# Shaping a nanobody against the helices of a DUF465 protein

Oily side chains and charged ones lie close together on this target, a DUF465 domain-containing protein from Rhodobacterales. Its helices present leucine, isoleucine, methionine and phenylalanine alongside glutamate and arginine, with a lysine on a nearby loop. A binder has to cover the nonpolar surface without cutting those charges off from water and leaving them unpaired. The structures and binding effects described here were computed, not measured in a laboratory.

Target sequence: METDLRVARMNAPSDMSMKTDEVLRVELEVFRRQHRDLDEAIAALEEKGTADQLTVKRLKKQKLRLKDIIAMLEDRLTPDIIA

Starting nanobody: EVQLQASGGGLVQAGGSLRLSCAASGRTDGILIMAWFRQAPGKEREFVTAIDAIFETISYTDSVKGRFTISRDNAKNTVYLEMNSLKPEDTAVYYCATILLSLTANPRNASSYDYWGQGTQVTVSS

In silico complex, binder last:
């Protein structure tokens, strides 16, 4: 993926993000991986029963925020691409 | 589209303090990082500090550590820069900027930022 072109495309104000769909698909996979890793970390902490509950609550909020961003990216990248 | 409005600059003597604010409006749901950059006359725009909206990670350039503090008010989509112990070399136009929808972008690199405010002048006299 060509990162220098991101700057040029970021000056095109016609969409919510100035990044191309190709760049956004790469980012979507990064967000999905981060969400999955965080989900597994929360589950491990809860299974042990020794985790600070403020820490678990903070991680769950981060997980929810990642899910919202994933949903925005999935909506942007249209079902025609997925089908 | 995100609009950024920076304010709070001014003239202050060395050793003084200023508080800058940057308010984001428009489609702010995708903002992941908010940052401050500065540009002194005849110099390149340089990174000052950034805060991550998801993980709350904060970074500072070395020259401002211990003197500057970034904070964020999620309810207002606003970040603040508390500047203490100001020095003449802090004189610059301060710009706020945002990164949207990216976890791979380098927050210290100005080219990573999607939207920029107009800036606010900070002048520190000796």
């Amino acid at each position: 993926m060509e990162t220098d072109l991101r700057v040029a495309r970021m000056n095109a104000p016609s969409d919510m993000s100035m990044k191309t769909d190709e760049v956004l698909r790469v980012e979507l996979e990064v967000f999905r991986r981060q969400h999955r890793d965080l989900d597994e970390a929360i589950a491990a902490l809860e299974e042990k029963g020794t985790a600070d509950q403020l820490t678990v609550k903070r991680l769950k909020k981060q997980k929810l925020r990642l899910k919202d961003i994933i949903a925005m990216l999935e909506d942007r990248l249209t079902p025609d691409i997925i089908a | 589209e995100v609009q950024l409005q920076a304010s709070g600059g001014g003239l202050v003597q060395a050793g003084g303090s200023l508080r800058l604010s940057c308010a984001a409006s428009g489609r702010t749901d995708g903002i992941l990082i908010m940052a401050w950059f500065r540009q002194a006359p005849g110099k390149e725009r340089e990174f000052v500090t950034a805060i991550d909206a998801i993980f709350e990670t904060i970074s500072y350039t070395d020259s401002v550590k211990g003197r500057f503090t970034i904070s964020r008010d999620n309810a207002k989509n606003t970040v603040y820069l508390e500047m203490n112990s100001l020095k003449p070399e802090d004189t610059a136009v301060y710009y706020c900027a945002t990164i949207l929808l990216s976890l791979t972008a380098n927050p210290r690199n100005a080219s990573s930022y999607d939207y920029w405010g107009q800036g606010t002048q900070v002048t520190v006299s000796s």

Residues are numbered sequentially along each chain, not by an antibody scheme. At the start, the nanobody's three binding loops shared the site. CDR1 lay against the target's Phe31, Ile69 and Met72, and CDR2 against its Gln34, Gln62, Arg65 and Leu66. CDR3 packed against the helices, hydrogen-bonded to the target's Glu27 and formed a salt bridge with its Lys19. Each trial changed the nanobody and was compared with the best design so far.

Trial 1. Changing leucine 32 to threonine, isoleucine 54 to aspartate and tyrosine 115 to phenylalanine was predicted to weaken binding greatly. In CDR1, Leu32 had covered the target's Phe31 and Ile69, while Ile54 in CDR2 had rested on its Gln62, Arg65 and Leu66. Tyr115 in CDR3 had no lasting contact. No reliable pose emerged, perhaps because two nonpolar contacts had turned polar, and the starting design was kept.

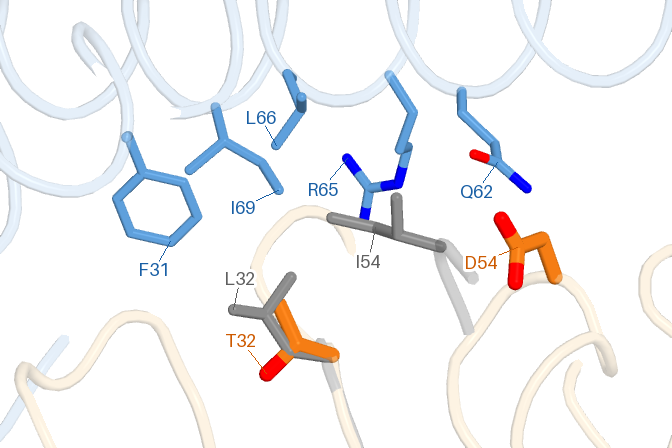
Isoleucine 54 to aspartate and leucine 32 to threonine, overlaid on the earlier pose near target Phe31, Arg65, Leu66 and Ile69, with old side chains gray, new ones orange and target residues blue. Dashes in these pictures mark polar contacts in a single prediction; a bond that most other predictions lack is treated as absent in the text.

Trial 2. With glycine 30 changed to isoleucine, isoleucine 33 to threonine and aspartate 52 to asparagine, computed binding went up. Gly30 in CDR1 had only grazed the target's Met72, whereas isoleucine packed against that nonpolar side chain. Positions 33 and 52 had no steady contact before or after, and a few contacts elsewhere lapsed, including nanobody Asp29 on Met72. The new packing plausibly helped, though it was not tested alone. All three changes were carried forward.

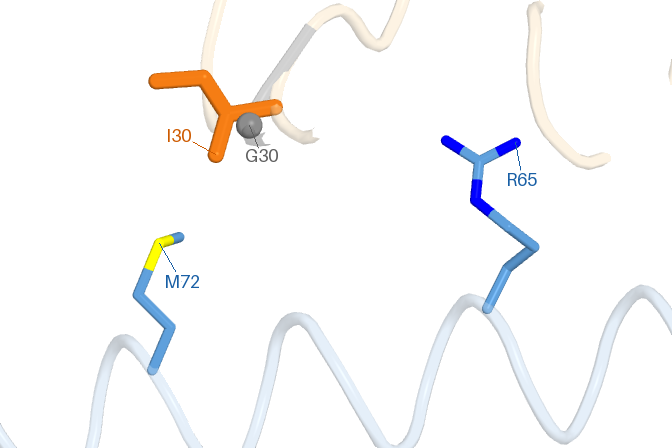
Glycine 30 to isoleucine, beside target Arg65 and Met72.

Trial 3. Leucine 100 to phenylalanine, serine 102 to methionine and alanine 105 to glycine, all in CDR3, made predicted binding much weaker. Leu100 had bonded through its backbone to the target's Lys19, and Ser102 had hydrogen-bonded to its Glu27; Ala105 had no steady partner. The variant could not be placed with confidence, so the cause was uncertain, but methionine lacks the hydroxyl that serine offers a carboxylate.

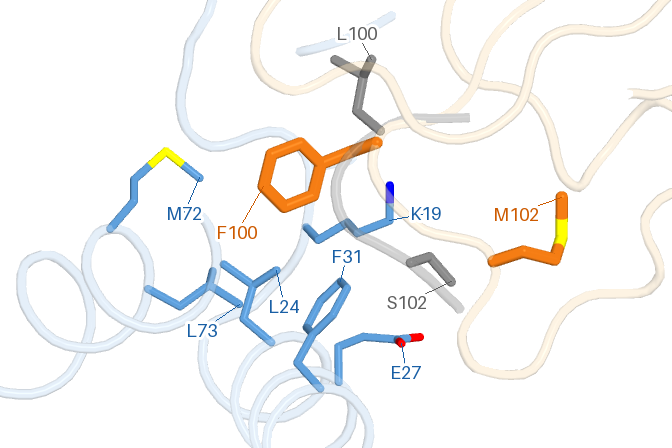
Leucine 100 to phenylalanine and serine 102 to methionine, overlaid on the earlier pose near target Lys19, Glu27 and Phe31.

Trial 4. Changing isoleucine 30 to proline and alanine 105 to glycine gave what was expected to be a much weaker binder. Proline kept the contact with the target's Met72 and added its Ile69, while position 105 stayed clear. The pose shifted, and the nanobody even gained a salt bridge from Asp29 to target Arg76. These contacts did not explain the drop. Proline restricts a backbone and glycine loosens it, so loop shape may have suffered.

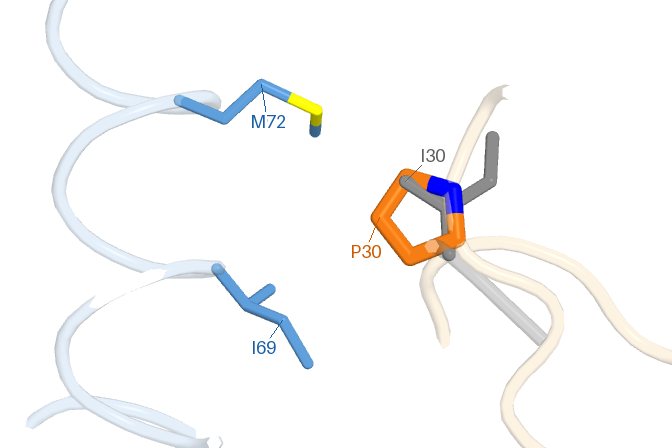
Isoleucine 30 to proline, with target Ile69 and Met72.

Trial 5. Leucine 101 to arginine, on its own, sent computed binding sharply down. This CDR3 leucine had nestled against the target's Leu24 and Leu73, and with arginine there was no dependable pose. Burying a charge between two leucines would be costly, and the target's nearby Lys19 and Arg76 may have added repulsion.

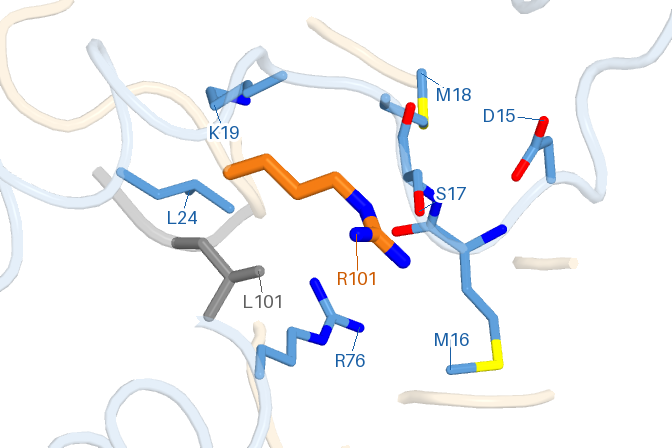
Leucine 101 to arginine, overlaid on the earlier pose near target Lys19, Leu24 and Arg76.

Trial 6. Changing serine 102 to threonine was predicted to weaken binding. Threonine still touched the target's Glu27 and reached its Lys19, but the hydrogen bond to Glu27 disappeared, as did the contact between nanobody Leu32 and target Ile69. Both residues carry a hydroxyl, so the extra methyl group may have turned it away from its partner.

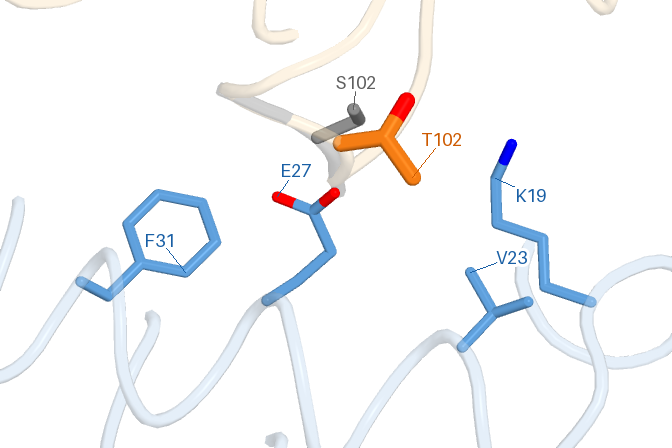
Serine 102 to threonine, with target Lys19, Val23, Glu27 and Phe31.

Trial 7. Predicted binding was stronger after changing leucine 32 to valine. The shorter side chain stayed on the target's Phe31 but drew back from its Ile69. Nanobody Asp29 gained a backbone hydrogen bond to target Arg65, and nanobody Arg72 no longer sat close to that like charge, although Ile54 lost touch with target Gln62. A smaller nonpolar residue may have let CDR1 settle more comfortably. This became the best design so far.

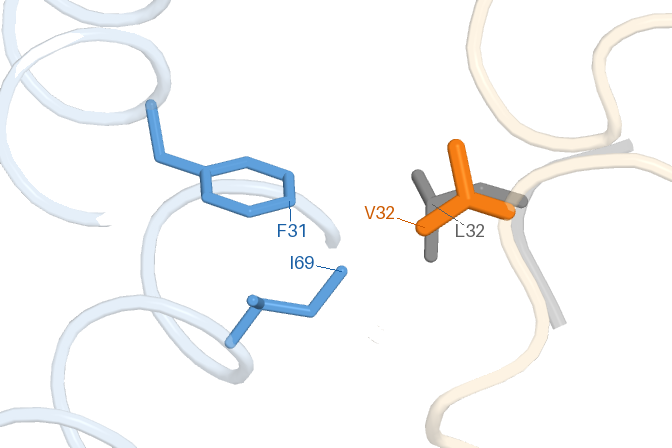
Leucine 32 to valine, against target Phe31 and Ile69.

Trial 8. Leucine 103 to valine, threonine 104 to histidine and tyrosine 115 to valine together brought a large fall in computed binding. In CDR3, Leu103 had covered the target's Val30 and Phe31, Thr104 had held its Glu27 through both backbone and side chain, and Tyr115 had by then come to rest on its Asp15. No convincing pose remained. Less nonpolar reach and the loss of a hydroxyl could each have mattered.

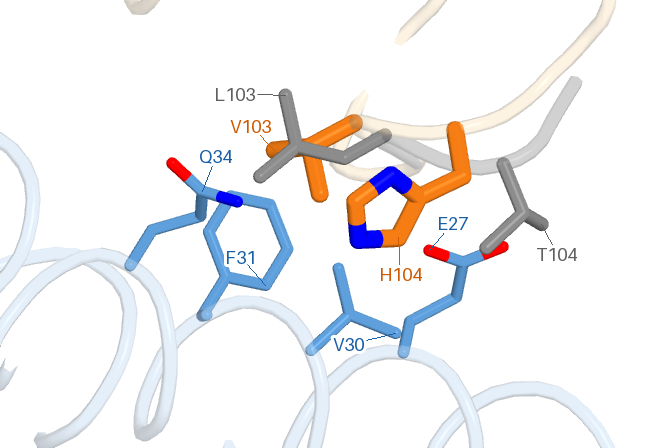
Leucine 103 to valine and threonine 104 to histidine, overlaid on the earlier pose near target Glu27, Val30 and Phe31.

Trial 9. Changing alanine 53 to leucine and leucine 100 to valine was predicted to strengthen binding. Position 53 in CDR2 had no steady contact in either form, and Val100 kept the backbone hydrogen bond to the target's Lys19. The pose shifted and nanobody Leu101 left target Met16. The contacts offered no clear reason for the gain. Both changes were carried forward.

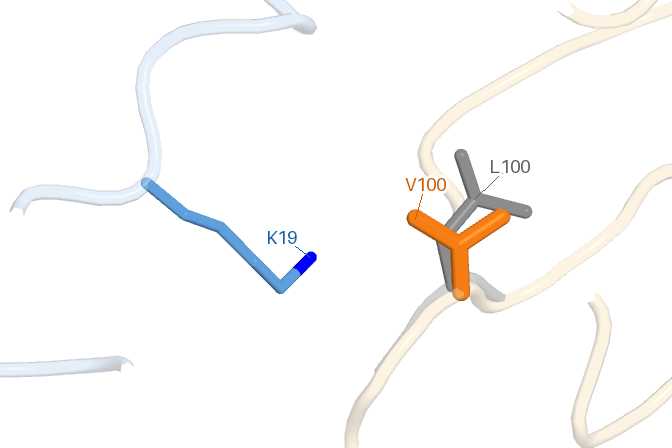
Leucine 100 to valine beside target Lys19, with the old binder overlaid on the new pose.

Trial 10. The variant with aspartate 29 changed to glutamate, serine 102 to asparagine and tyrosine 115 to phenylalanine was expected to be a far weaker binder. Glu29 preserved the contacts with the target's Arg65 and Met72, and position 115 went from brushing its Ser17 to packing on its Met16. Asn102 touched target Glu27 without hydrogen-bonding to it. That loss echoed trial 6 and was the likeliest, though unproven, cause.

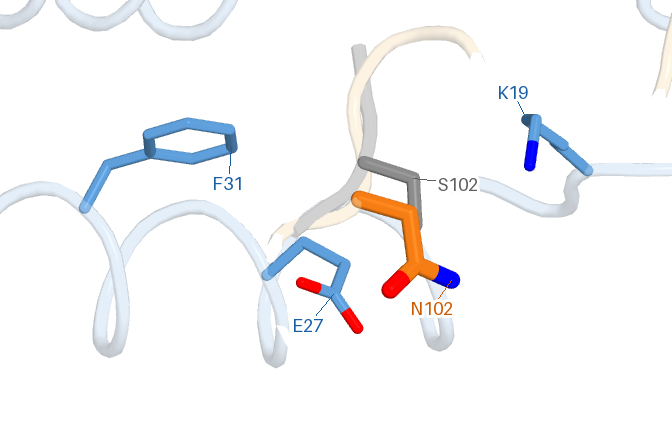
Serine 102 to asparagine, with target Lys19, Glu27 and Phe31.

Trial 11. Computed binding dropped steeply on changing aspartate 29 to leucine and serine 102 to aspartate. Asp29 had touched the target's Met72 and bonded through its backbone to target Arg65. The variant had no trustworthy pose. Aspartate at 102 would swap a hydrogen-bond donor for a negative charge beside target Glu27, which suggested repulsion.

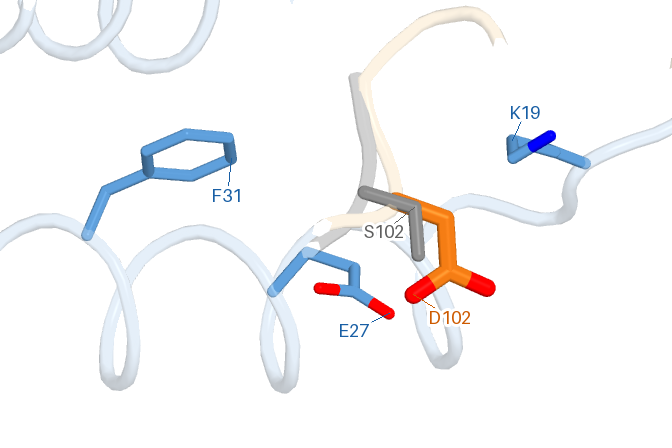
Serine 102 to aspartate, overlaid on the earlier pose near target Lys19, Glu27 and Phe31.

Trial 12. Changing phenylalanine 55 to leucine, valine 100 to aspartate and threonine 104 to proline left predicted binding far weaker. Phe55 in CDR2 had leaned on the target's Gln34 and Leu66, and Val100 had bonded to its Lys19. With no reliable pose, the effects could not be separated, but proline has neither the backbone NH nor the hydroxyl that Thr104 could offer target Glu27.

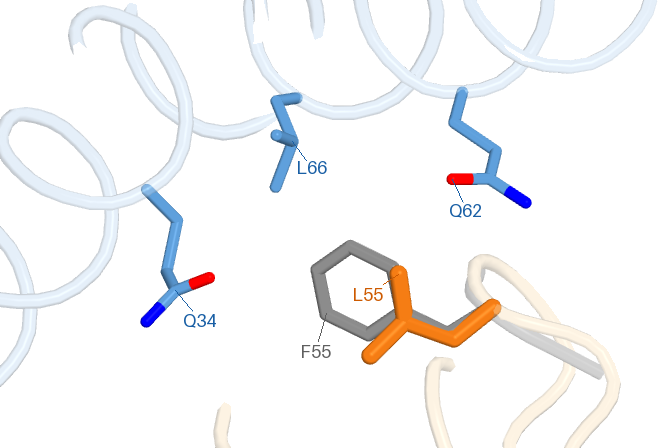
Phenylalanine 55 to leucine, overlaid on the earlier pose near target Gln34, Gln62 and Leu66.

Trial 13. The single change of aspartate 29 to tyrosine was predicted to weaken binding greatly. The nanobody took a different pose, with Tyr29 on the target's Val23, Val26 and Glu27, where aspartate had met its Arg65 and Met72. The large ring may have fitted the original spot poorly, or the negative charge may have been useful near the target's arginines.

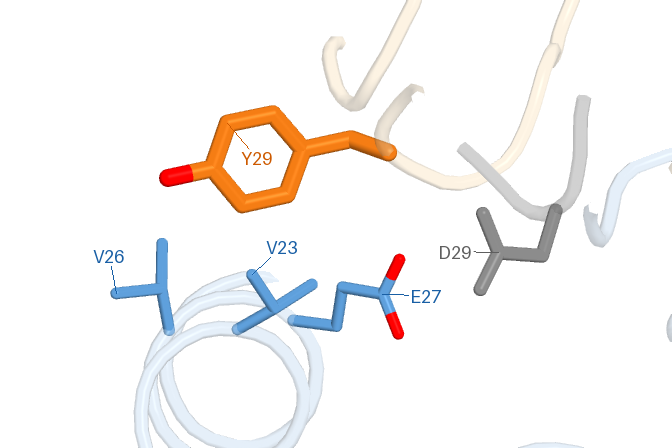
Aspartate 29 to tyrosine with target Val23, Val26 and Glu27, the old binder overlaid on the new pose.

Trial 14. Valine 32 to phenylalanine, phenylalanine 55 to histidine and leucine 103 to phenylalanine produced what was expected to be a much weaker binder. Val32 had only skimmed the target's Phe31 and Ile69, and Leu103 had also met Phe31. No pose was convincing. Two new rings may have crowded that spot, while histidine would be a more polar cover for target Leu66.

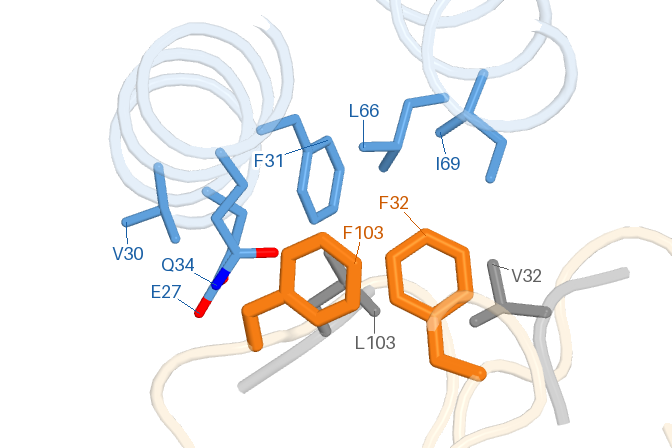
Leucine 103 to phenylalanine and valine 32 to phenylalanine, near target Val30, Phe31, Leu66 and Ile69.

Trial 15. When isoleucine 54 was changed to valine, phenylalanine 55 to leucine and leucine 103 to phenylalanine, computed binding went down. In a shifted pose, Phe103 kept leucine's contacts and also reached the target's Gln34 and Leu66. However, Val54 lost target Ile69 and Leu55 lost target Leu66. The wider reach of CDR3 apparently did not offset the smaller CDR2 side chains.

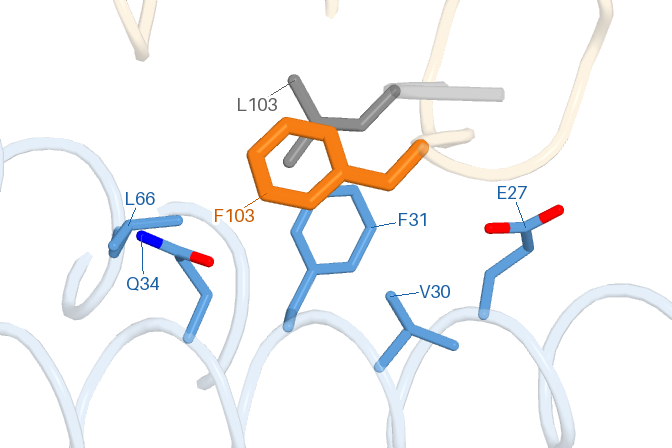
Leucine 103 to phenylalanine, with target Glu27, Val30, Phe31, Gln34 and Leu66.

Trial 16. Predicted binding was weaker with valine 32 changed to leucine, valine 100 to glycine and asparagine 109 to valine. Leu32 pressed more fully on the target's Phe31 and Ile69, Gly100 kept the backbone bond to its Lys19, and position 109 in CDR3 stayed clear. Elsewhere, nanobody Ile30 traded target Met72 for Met16, Ile31 lost its backbone bond to target Arg65, and Phe55 left target Leu66. As trial 7 suggested, leucine may have unsettled CDR1, though glycine could also have loosened CDR3.

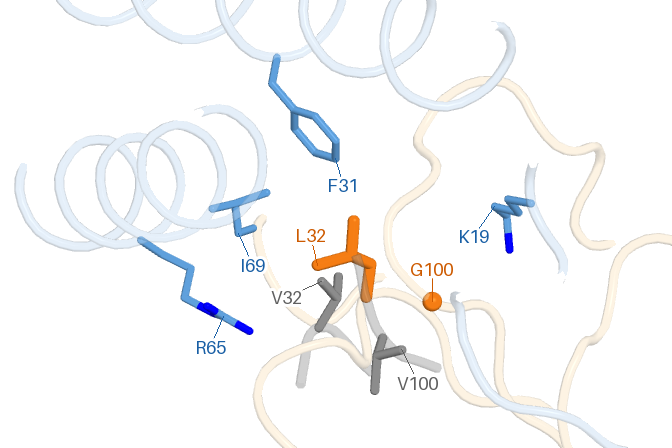
Valine 32 to leucine and valine 100 to glycine, with target Lys19, Phe31, Arg65 and Ile69.

Trial 17. Changing serine 102 to aspartate, serine 111 to asparagine and aspartate 114 to leucine cut computed binding sharply. In CDR3, Ser111 had no steady contact, but Asp114 had formed the salt bridge with the target's Lys19. The variant could not be placed reliably. Removing that charge pair while setting a carboxylate beside target Glu27 probably spoiled both polar anchors.

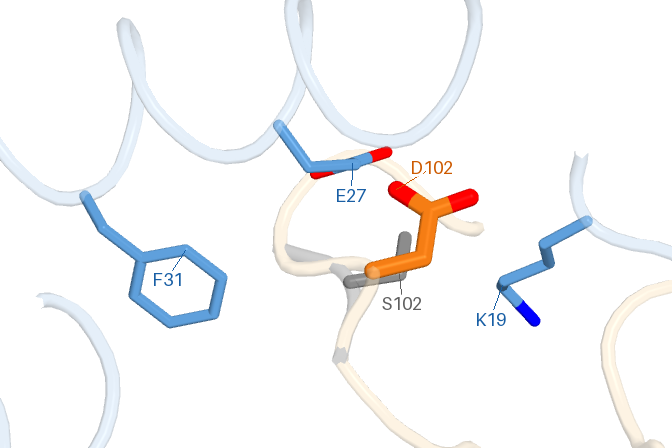
Serine 102 to aspartate, overlaid on the earlier pose beside target Lys19, Glu27 and Phe31.

The best design overall came from trial 9 and carried Ile30, Val32, Thr33, Asn52, Leu53 and Val100. It was expected to be a much stronger binder than the starting nanobody, and its interface was modelled with confidence.

Final nanobody: EVQLQASGGGLVQAGGSLRLSCAASGRTDIIVTMAWFRQAPGKEREFVTAINLIFETISYTDSVKGRFTISRDNAKNTVYLEMNSLKPEDTAVYYCATIVLSLTANPRNASSYDYWGQGTQVTVSS

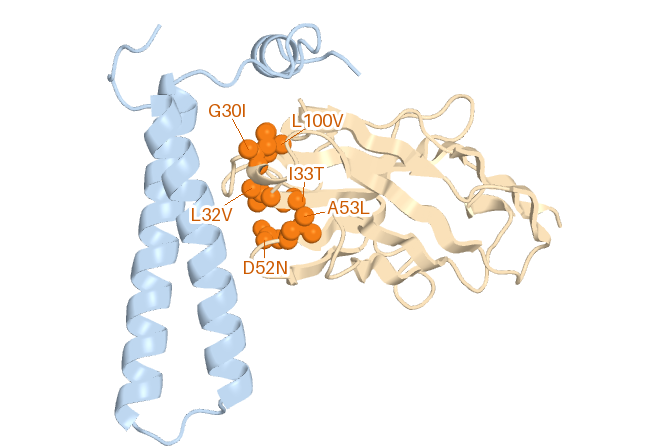
The final complex, with the target pale blue, the nanobody pale orange and side chains that differ from the start as orange spheres.

For this target, the predictions favored a CDR3 that pairs polar anchors with nonpolar packing. The nanobody's Ser102, Thr104 and Leu103 backbone held target Glu27, while its Asp114 and Val100 backbone held target Lys19. Leucine suited position 101, against target Leu24 and Leu73, and position 103, against target Val30 and Phe31.

In the other loops, they favored keeping Ile54 and Phe55 over target Leu66, with Ile30 on target Met72 and a compact valine at 32. Asp29 and Ile31 supplied backbone bonds to target Arg65.

The clearest things to avoid, each tested alone, were arginine at 101, tyrosine at 29 and even so modest a change as threonine at 102, where every replacement for serine came with weaker predicted binding. Combined changes also argued, less directly, against shrinking the CDR2 pair, adding loop prolines or removing the polar groups at 104 and 114.